Side-chain swaps in an antibody against a putative pterin-4-alpha-carbinolamine dehydratase

An arginine on one strand of the target meets both the heavy and the light chain of the starting antibody Fv, with glutamates and small hydrophobic patches elsewhere in the site. The target is a putative pterin-4-alpha-carbinolamine dehydratase from Novosphingobium aromaticivorans. All structures and binding effects described here come from computation, and none has been measured.

Target sequence: MTVARLTDAERDALLAELPEWALREDGLAIVRTFRFADFSQAWGFMNRVALHAEKTDHHPEWFNVYNRVEVTLTTHDADGLSARDADMARAMESFL

Starting antibody: VH: QITLKESGPTLVKPTQTLTLTCTFSGFSLSSSREGVSWIRQPPGKALEWLASIDYDSVKRYNPSLKSRLTVTKDTSKNQVVLTMTNMDPVDTATYYCARDDGGVFDYWGQGTLVTVSS VL: DIQMTQSPSSLSTSVGDRVTITCRASQDIGKSVAWYQQKPGKAPKLLIYDADHLHSGVASRFSGSGSGTDFTFTISSLQPEDVATYFCQQYQSWRITFGQGTKLEIK

Modelled complex:
Amino acid sequence: MTVARLTDAERDALLAELPEWALREDGLAIVRTFRFADFSQAWGFMNRVALHAEKTDHHPEWFNVYNRVEVTLTTHDADGLSARDADMARAMESFL
Amino acid sequence: QITLKESGPTLVKPTQTLTLTCTFSGFSLSSSREGVSWIRQPPGKALEWLASIDYDSVKRYNPSLKSRLTVTKDTSKNQVVLTMTNMDPVDTATYYCARDDGGVFDYWGQGTLVTVSS
Amino acid sequence: DIQMTQSPSSLSTSVGDRVTITCRASQDIGKSVAWYQQKPGKAPKLLIYDADHLHSGVASRFSGSGSGTDFTFTISSLQPEDVATYFCQQYQSWRITFGQGTKLEIK
């Protein structure tokens, strides 16, 4: 089943809604760096995201060092951004 | 050892476009997770962040200047280029490039003073 | 945008004295604060990141503390080479902002 790619208008609206996220130069992903007080807080955030990702079958690409979590969202089945990335970004924002 | 150096014109007339090049060594935008940021400082005033570009080619611009700024990179040459259009005398400042480690600027170039005057 | 307000704007004190500079963020930024030293005619130099983490090669007399909105930068015993302007910076948001600076002089 093919996942629909966001239109340019939908993508622009998403970035306006979530100003801490940025578009990757190729237009195919959104990225955000999250920062926490320490590793415990970063790990707690990542665990909440991981459970949500498994529930929704949509997983981030991410990197963690100490209190920093770098996140990239993209949808391989859409060859770019989809509603799944938007929903995941909103979920991550809600876990702060 | 990590170094960065700014190059470009030191005198620009109002309305002209400024192009500055940051040449760096000791790290790569293809093999590390860092970026390069441009920061300016008017004489005797606070630092102002302008733009950044990272290893993943994500570009970010100071929202108050976004319409005037373009940042690009040439990873093979270890260079980042800033373009700022419609220069005005209030843009007179020392312009720095710096290695950007998740928003922390751990290594800076020496800076280049750009004067905008007719 | 997140505003960073430094206090004081200038400070004159004696060699050996304890120096304290504060920075207040307009909203909660966790520990995402860096402190820079800038000597006249020179580029800024990173001293502290994550509010309290000393950057490599930085003298142990420099320290930082705080979280949330209130941050403190301290020089435990002022040395002559510490004459400079000091800046705080937040990086909780990618829209980077700096404090206006604190000019430190010896007298």
């Amino acid at each position: 089943m093919t996942v629909a790619r966001l239109t340019d208008a939908e993508r622009d609206a998403l970035l306006a809604e979530l100003p801490e996220w940025a578009l990757r130069e190729d237009g195919l992903a959104i990225v955000r760096t999250f920062r926490f007080a320490d590793f415990s807080q970063a790990w707690g955030f990542m665990n909440r995201v991981a459970l949500h990702a498994e529930k929704t079958d949509h997983h981030p690409e991410w990197f963690n060092v100490y209190n920093r979590v770098e996140v990239t969202l993209t949808t391989h089945d859409a060859d770019g951004l989809s509603a799944r990335d938007a929903d995941m970004a909103r979920a991550m924002e809600s876990f702060l | 050892q990590i170094t960065l150096k700014e190059s470009g014109p030191t005198l620009v007339k109002p309305t002209q476009t400024l192009t500055l090049t940051c040449t760096f060594s000791g790290f790569s935008l293809s093999s590390s997770r860092e970026g390069v940021s441009w920061i300016r400082q008017p004489p005797g005033k606070a630092l102002e962040w302008l733009a950044s570009i990272d290893y993943d080619s994500v570009k970010r611009y100071n929202p108050s200047l976004k319409s005037r700024l373009t940042v690009t990179k040439d990873t093979s040459k270890n260079q980042v280029v800033l373009t700022m259009t419609n220069m005005d005398p209030v843009d007179t400042a020392t312009y720095y490039c710096a290695r950007d480690d998740g928003g922390v600027f751990d290594y800076w170039g020496q800076g280049t003073l750009v004067t905008v005057s007719s | 945008d997140i505003q960073m307000t430094q206090s004081p704007s200038s400070l004159s004190t004696s060699v050996g004295d304890r120096v304290t500079i504060t920075c207040r963020a307009s909203q909660d930024i966790g520990k995402s604060v860096a402190w820079y030293q800038q000597k006249p005619g020179k580029a800024p130099k990173l001293l502290i990141y994550d509010a309290d983490h000393l950057h490599s090669g930085v003298a142990s007399r420099f320290s930082g503390s705080g979280s949330g909105t209130d941050f403190t930068f301290t020089i435990s015993s002022l040395q002559p080479e510490d004459v400079a302007t000091y800046f705080c910076q937040q990086y909780q948001s990618w829209r980077i902002t700096f404090g206006q600076g604190t000019k430190l002089e010896i007298k």

Antibody residues carry the prefix H: for the heavy chain or L: for the light chain, while target residues have no prefix. Numbering runs sequentially along each chain. Each mutant is built on and compared with the incumbent, the best design so far.

In the starting design, H:V36, H:D54 and L:G30, in CDR-H1, CDR-H2 and CDR-L1, make no lasting contact with the target. How would you characterise the impact of H:V36L + H:D54N + L:G30I on the bound state?

Prediction: The bound state is greatly stabilised, and this mutant becomes the incumbent. L:I30 rests against F36 and A37, while the new heavy-chain residues stay off the target. Covering a hydrophobic loop patch where glycine offers no side chain is a plausible cause, though the swaps are not tested separately.

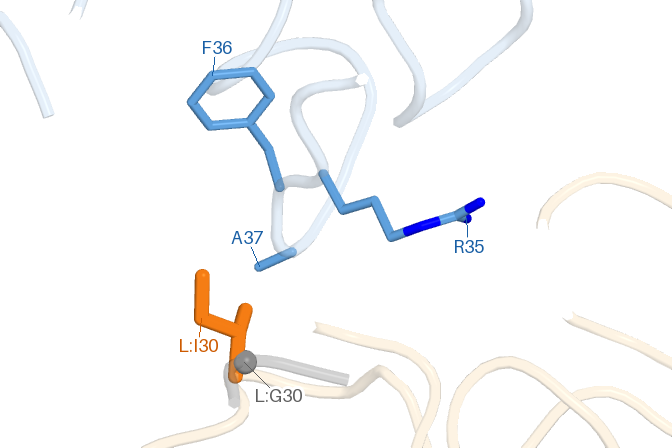
L:G30I is shown with R35, F36 and A37, the old side chain in gray, the new one in orange and target residues in blue. In every panel, a dashed line is a polar contact in that particular model; a bond that most other predictions lack is treated as absent in the text.

H:R33 in CDR-H1 lies against F63 and forms a salt bridge with E70. In CDR-H2, H:S57 touches E25 and H:V58 touches V31. Is H:R33Y + H:S57K + H:V58M likely to make the antibody stickier?

Prediction: No, likely far less sticky. H:Y33 contacts F63 and R68 but has no charge to offer E70. H:K57 only grazes E25, H:M58 spreads over A22, L23 and V31, and H:Y55 loses its hydrogen bond to E70. Losing the bonds to E70 probably outweighs the gains, which include a salt bridge from H:D56 to R24.

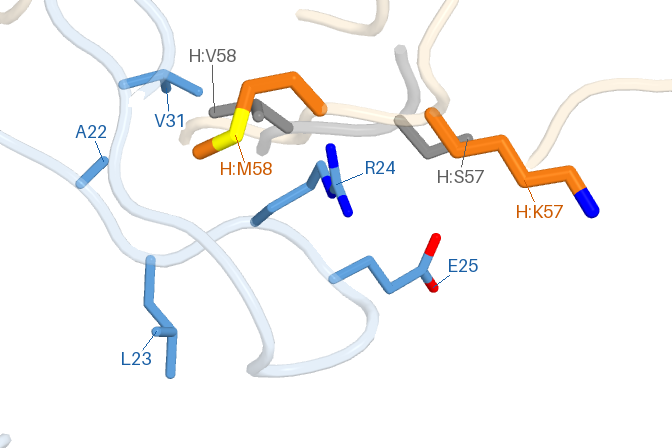
H:V58M and H:S57K are shown with A22, L23, R24, E25 and V31.

In CDR-H2, H:D56 brushes R24 and V31, and H:S57 meets E25. L:I30 covers F36 and A37, and L:K31 leans on A37. Is H:D56F + H:S57K + L:I30V + L:K31V a stronger binder?

Prediction: No, it binds about as well, so the incumbent stays. H:F56 skims R24 and T72, H:K57 meets E25, and both valines touch A37. L:V30 falls short of F36 and L:S93 loses its hydrogen bond to E20, but a new salt bridge from L:D50 to R35 may compensate.

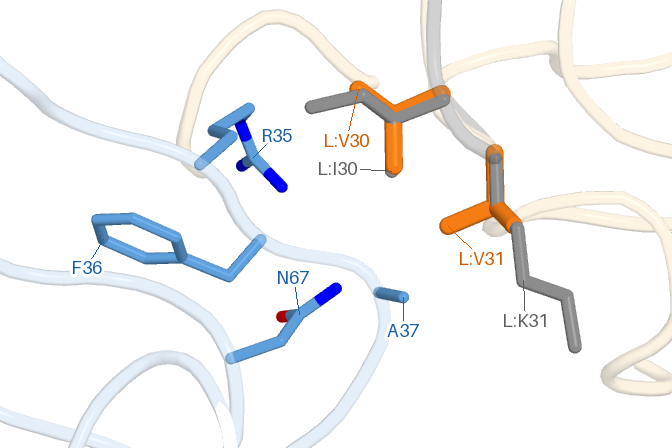
L:I30V and L:K31V are shown with R35, F36, A37 and N67.

L:K31 rests on A37. In CDR-L2, L:H53 grazes Y66 and L:H55 has no regular partner. Sort L:K31N + L:H53K + L:H55Q into one of three bins: stronger binder, weaker binder or no change?

Prediction: No change. L:N31 hydrogen-bonds to the A37 backbone, L:K53 just reaches Y66, L:Q55 stays clear, and L:D50 pairs with R35. New polar contacts may do little more than repay the cost of displacing water.

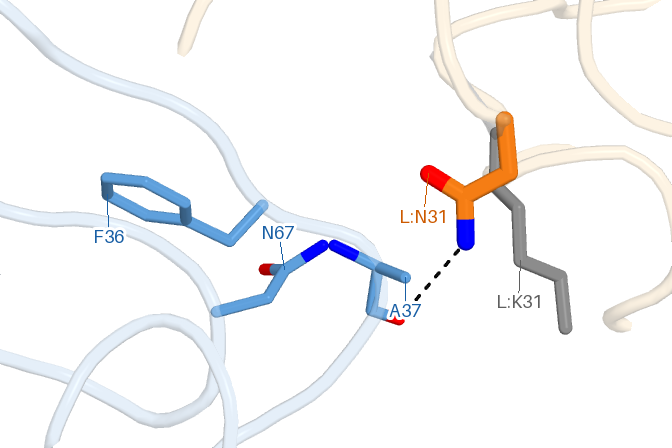
L:K31N is shown with F36, A37 and N67.

H:Y55 in CDR-H2 hydrogen-bonds to E70. In CDR-L3, L:Y91 lies against R35 and makes a backbone hydrogen bond to it, while L:R95 forms a salt bridge with E20. Hypothetically, would H:Y55K + L:Y91Q + L:R95W make binding worse or better?

Prediction: Much worse. H:K55 and L:W95 disengage, L:Q91 touches R35 without the backbone bond, and L:S93 loses its bond to E20. Looser holds on E70, R35 and E20 together probably explain the drop, with no one swap singled out.

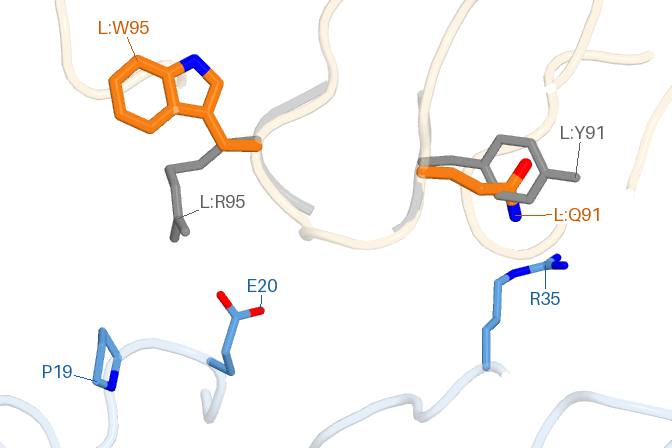
L:Y91Q and L:R95W are shown with P19, E20 and R35.

L:V33 in CDR-L1 has no consistent contact with the target. Does L:V33L make this antibody a better binder?

Prediction: No, it is essentially no different. Leucine also stays off the target, and the antibody seems to accommodate its extra bulk.

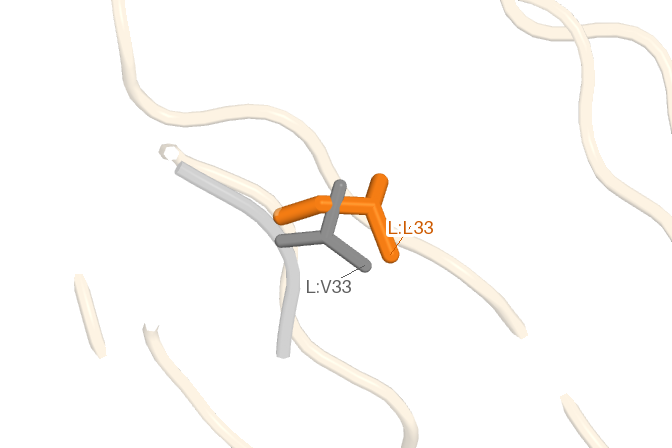
L:V33L is shown with no target residue near enough to draw.

H:V104 in CDR-H3 likewise lacks a regular target partner. How would you characterise the impact of H:V104A on the bound state?

Prediction: The bound state is stabilised, and the swap joins the incumbent. Alanine makes no lasting contact either, and H:D101 loses its salt bridge with R68, so the contacts do not explain the gain. A smaller side chain might let the loop settle more comfortably.

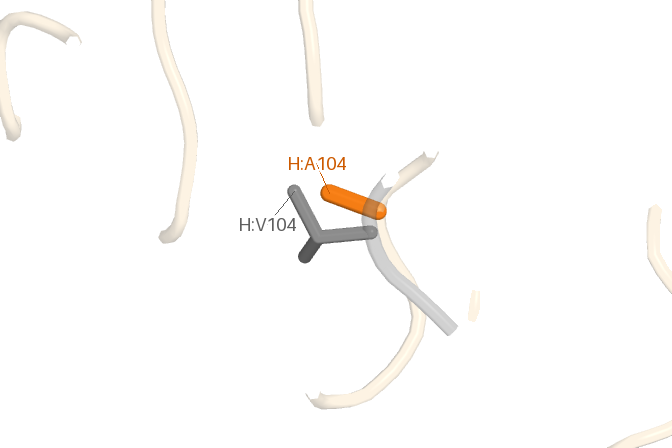
H:V104A is shown with no target residue near enough to draw.

H:S31 in CDR-H1 stays off the target, and H:D56 brushes R24 and V31. H:G102 in CDR-H3 and L:Y91 make backbone hydrogen bonds to R35, with the tyrosine also resting against it. Is H:S31T + H:D56L + H:G102N + L:Y91F likely to make the antibody stickier?

Prediction: No, likely unchanged. H:N102 adds a hydrogen bond to R35 and touches R68, while H:T31 and H:L56 make little or no contact. Losses elsewhere, including the salt bridge from H:K59 to E25, may offset this. L:F91 keeps the tyrosine's contacts, suggesting that the hydroxyl is dispensable.

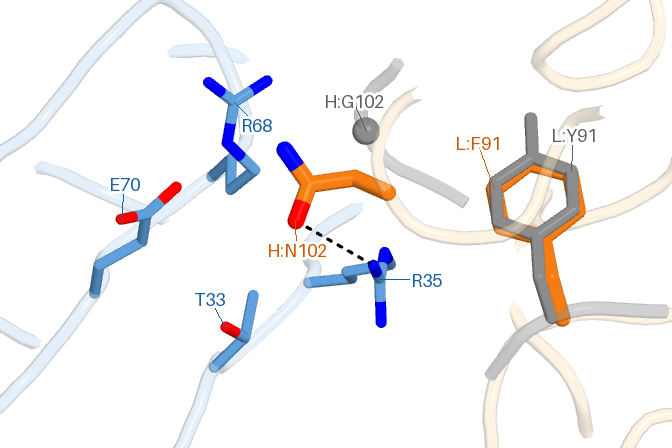
H:G102N and L:Y91F are shown with T33, R35, R68 and E70.

H:D56 skims R24 and V31, while L:V33 and L:H55 stay clear of the target. Is H:D56E + L:V33L + L:H55Q a stronger binder?

Prediction: No, it binds about as well. H:E56 just reaches T72, the other two remain unengaged, and H:K59 loses its salt bridge with E25. These mild swaps are probably too peripheral to matter much.

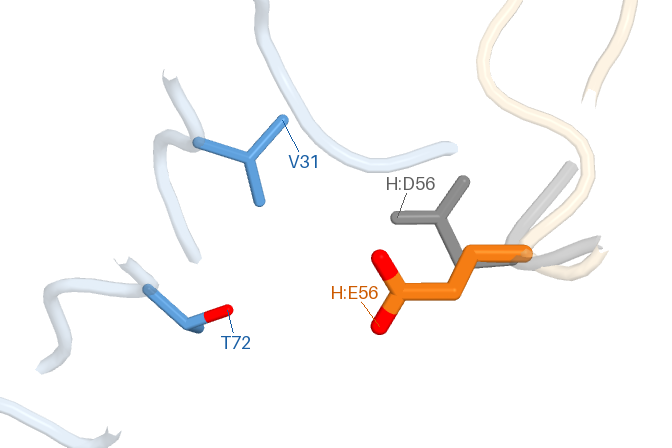
H:D56E is shown with V31 and T72.

L:H53 grazes Y66. L:Y91 both rests on and bonds to R35, and its neighbour L:Q92 hydrogen-bonds to the R35 backbone. Which bin fits L:H53W + L:Y91Q + L:Q92D: stronger binder, weaker binder or no change?

Prediction: Weaker binder, by a wide margin. L:W53 settles against Y66, but L:Q91 keeps only the backbone bond to R35, L:D92 merely brushes E20, and L:I30 slips off F36. A loosened grip around R35 is the likely cause. Unlike glutamine, aspartate has no side-chain hydrogen-bond donor, and its charge suits E20 poorly.

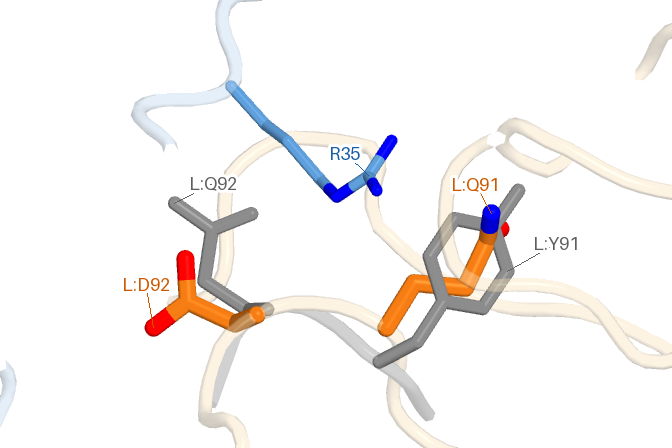
L:Y91Q and L:Q92D are shown with R35.

In the current incumbent, L:R95 no longer holds a consistent target contact. Hypothetically, would L:R95P make binding worse or better?

Prediction: Neither better nor worse. Proline also stays off the target. Hydrogen bonds form from L:W94 to E20 and from H:S57 to E25, while the H:K59 salt bridge to E25 and the L:D50 bond to N67 disappear. These shifts appear to balance.

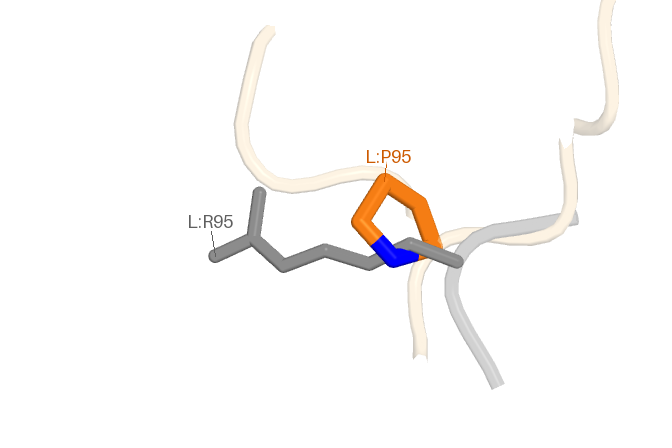
L:R95P is shown with no target residue near enough to draw.

H:G103 in CDR-H3 grazes R35, L:Y91 lies against and bonds to that arginine, and L:S93 hydrogen-bonds to E20. Does H:G103K + L:Y91E + L:S93H make a better binder?

Prediction: No, it is about the same. L:E91 preserves the tyrosine's contacts and adds a salt bridge with R35, L:H93 bonds to and rests on E20, and H:K103 skims R35 and R68. The charge pairing may make up for the missing aromatic ring.

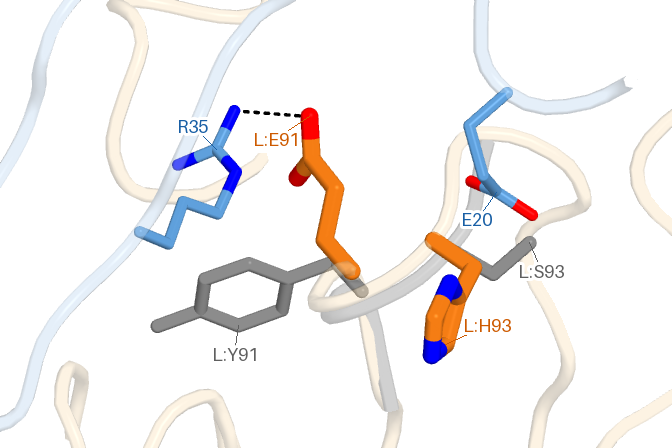
L:Y91E and L:S93H are shown with E20 and R35.

H:E34 in CDR-H1, L:V33 and L:R95 have no regular target partners, and H:D56 brushes R24 and V31. How would you characterise the impact of H:E34V + H:D56E + L:V33L + L:R95P on the bound state?

Prediction: The bound state is slightly stabilised, and all four swaps enter the incumbent. Only H:E56 reaches the target, grazing R24 and T72. H:S57 gains a hydrogen bond to E25 and L:W94 shifts its bonding from P19 to E20, while the H:K59 salt bridge and the L:S93 bond lapse. The contacts offer no clear explanation. H:E34V is the only swap not already seen in a neutral mutant, but the combination could equally be responsible.

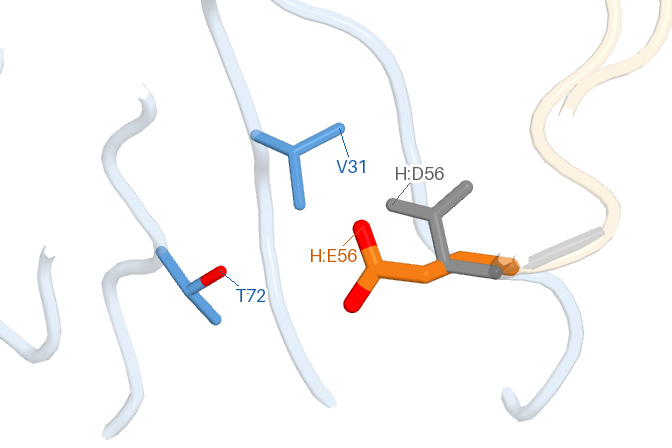
H:D56E is shown with V31 and T72.

L:K31 still leans on A37. Is L:K31N alone likely to make the antibody stickier?

Prediction: No, likely unchanged. Asparagine keeps that contact and hydrogen-bonds to the A37 backbone, but L:I30 leaves F36 and H:S57 leaves E25, which may cancel any benefit.

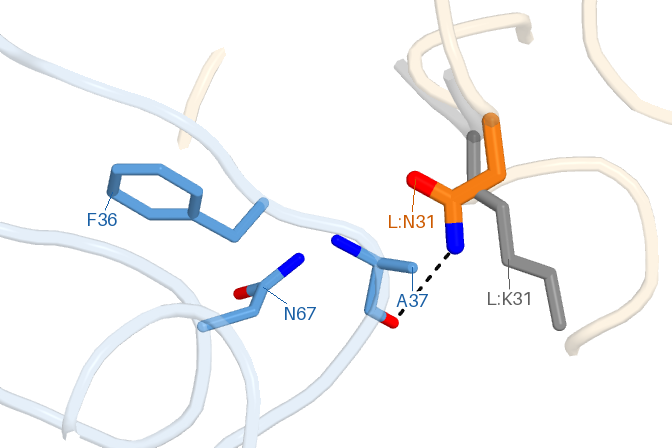
L:K31N is shown with F36, A37 and N67.

H:E56 makes only glancing contact with R24 and T72. Is the H:E56L mutant a stronger binder?

Prediction: No, it binds about as well. Leucine merely skims R24, E25 and V31. This position seems too loosely engaged to distinguish an acid from a hydrophobic side chain.

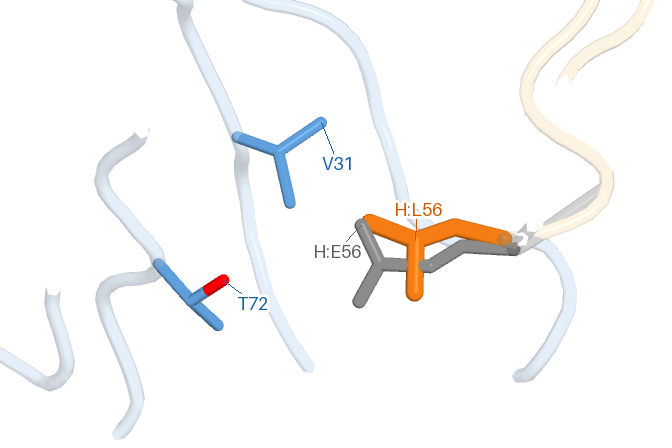
H:E56L is shown with V31 and T72.

H:R60 in CDR-H2 hydrogen-bonds to the E20 backbone and lies against A22. L:K31 touches A37, and L:Q92 bonds to the R35 backbone. Where does H:R60M + L:K31L + L:Q92Y belong: stronger binder, weaker binder or no change?

Prediction: A much weaker binder. H:M60 and L:L31 keep the contacts with A22 and A37, but methionine cannot donate the bond to E20, and L:Y92 hardly reaches R35. L:D50 also loses its bond to N67. The lost hydrogen bonds to the target's backbone are the likeliest cause, and a restored salt bridge from H:K59 to E25 does not rescue the mutant.

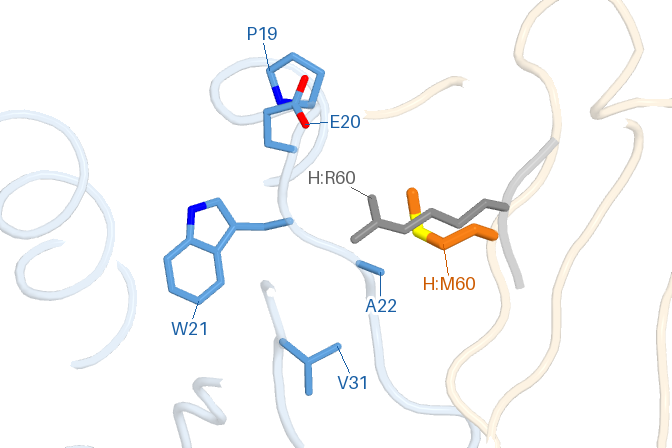
H:R60M is shown with P19, E20, W21, A22 and V31.

H:G102 makes a backbone hydrogen bond to R35. Does H:G102N alone make a better binder?

Prediction: No, it is about the same. Asparagine bonds to and rests against R68 while the bond to R35 disappears, apparently an even trade.

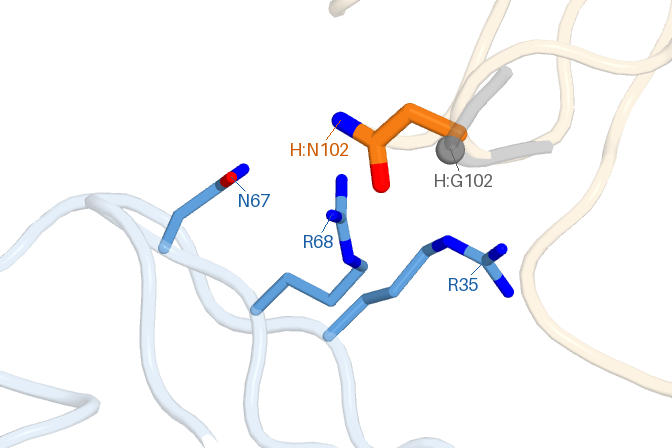
H:G102N is shown with R35, N67 and R68.

H:Y55 hydrogen-bonds to E70, L:I30 covers F36 and A37, and L:Q92 bonds to the R35 backbone. How would H:Y55N + L:I30E + L:Q92V affect binding?

Prediction: It makes binding far worse. The modelled complex has no reliable arrangement, so new contacts cannot be assigned. Plausibly, asparagine is too short to reach E70, glutamate suits the hydrophobic patch poorly, and valine cannot replace glutamine's hydrogen bond.

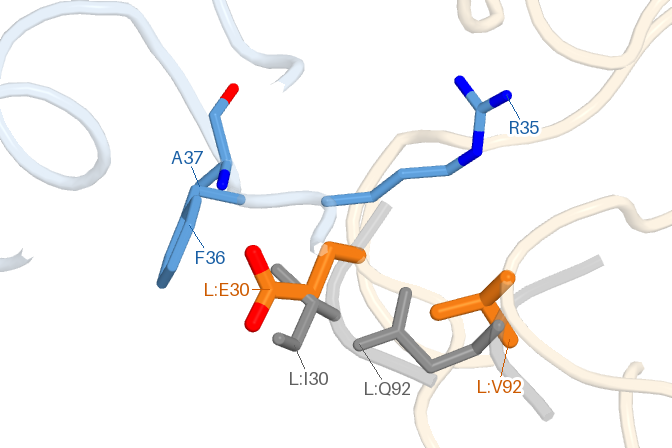
L:I30E and L:Q92V are shown with R35, F36 and A37.

The best design overall is H:E34V + H:V36L + H:D54N + H:D56E + H:V104A + L:G30I + L:V33L + L:R95P. It has a confidently modelled interface and is predicted to bind far better than the starting antibody.

Final antibody: VH: QITLKESGPTLVKPTQTLTLTCTFSGFSLSSSRVGLSWIRQPPGKALEWLASINYESVKRYNPSLKSRLTVTKDTSKNQVVLTMTNMDPVDTATYYCARDDGGAFDYWGQGTLVTVSS VL: DIQMTQSPSSLSTSVGDRVTITCRASQDIIKSLAWYQQKPGKAPKLLIYDADHLHSGVASRFSGSGSGTDFTFTISSLQPEDVATYFCQQYQSWPITFGQGTKLEIK

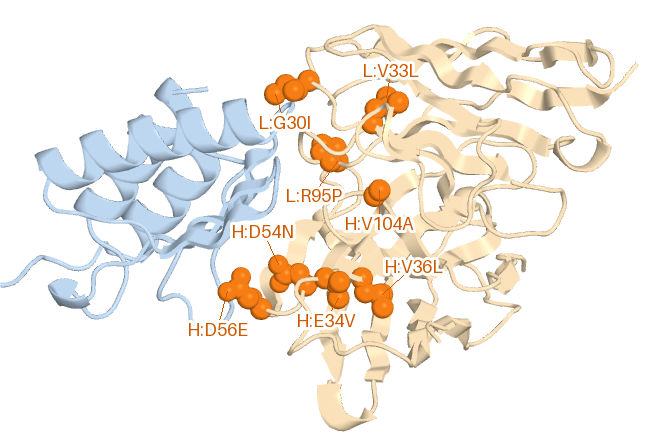
The whole final complex is shown with the target in pale blue, the antibody in pale orange and side chains that differ from the start as orange spheres.

The predictions favor a binder that holds R35 through backbone hydrogen bonds from L:Y91 and H:G102, with L:Q92 bonding to the arginine's own backbone. Every mutant that replaces L:Q92 fares far worse, though always alongside other swaps. At L:91, tyrosine, phenylalanine and glutamate are all accommodated, whereas glutamine appears only in large predicted losses. Next door, F36 and A37 appear to want a branched hydrophobic side chain at L:30, such as isoleucine.

On the heavy chain, the predictions favor long hydrogen-bond donors: H:R33 and H:Y55 for E70, and H:R60 for the E20 backbone, again judging from combined swaps. They also prefer alanine to valine at H:104, although it has no lasting target contact. H:56 and L:31 tolerate varied side chains with little predicted effect. What they discourage is giving up the polar anchors for extra packing, or placing a charge against the F36 and A37 patch.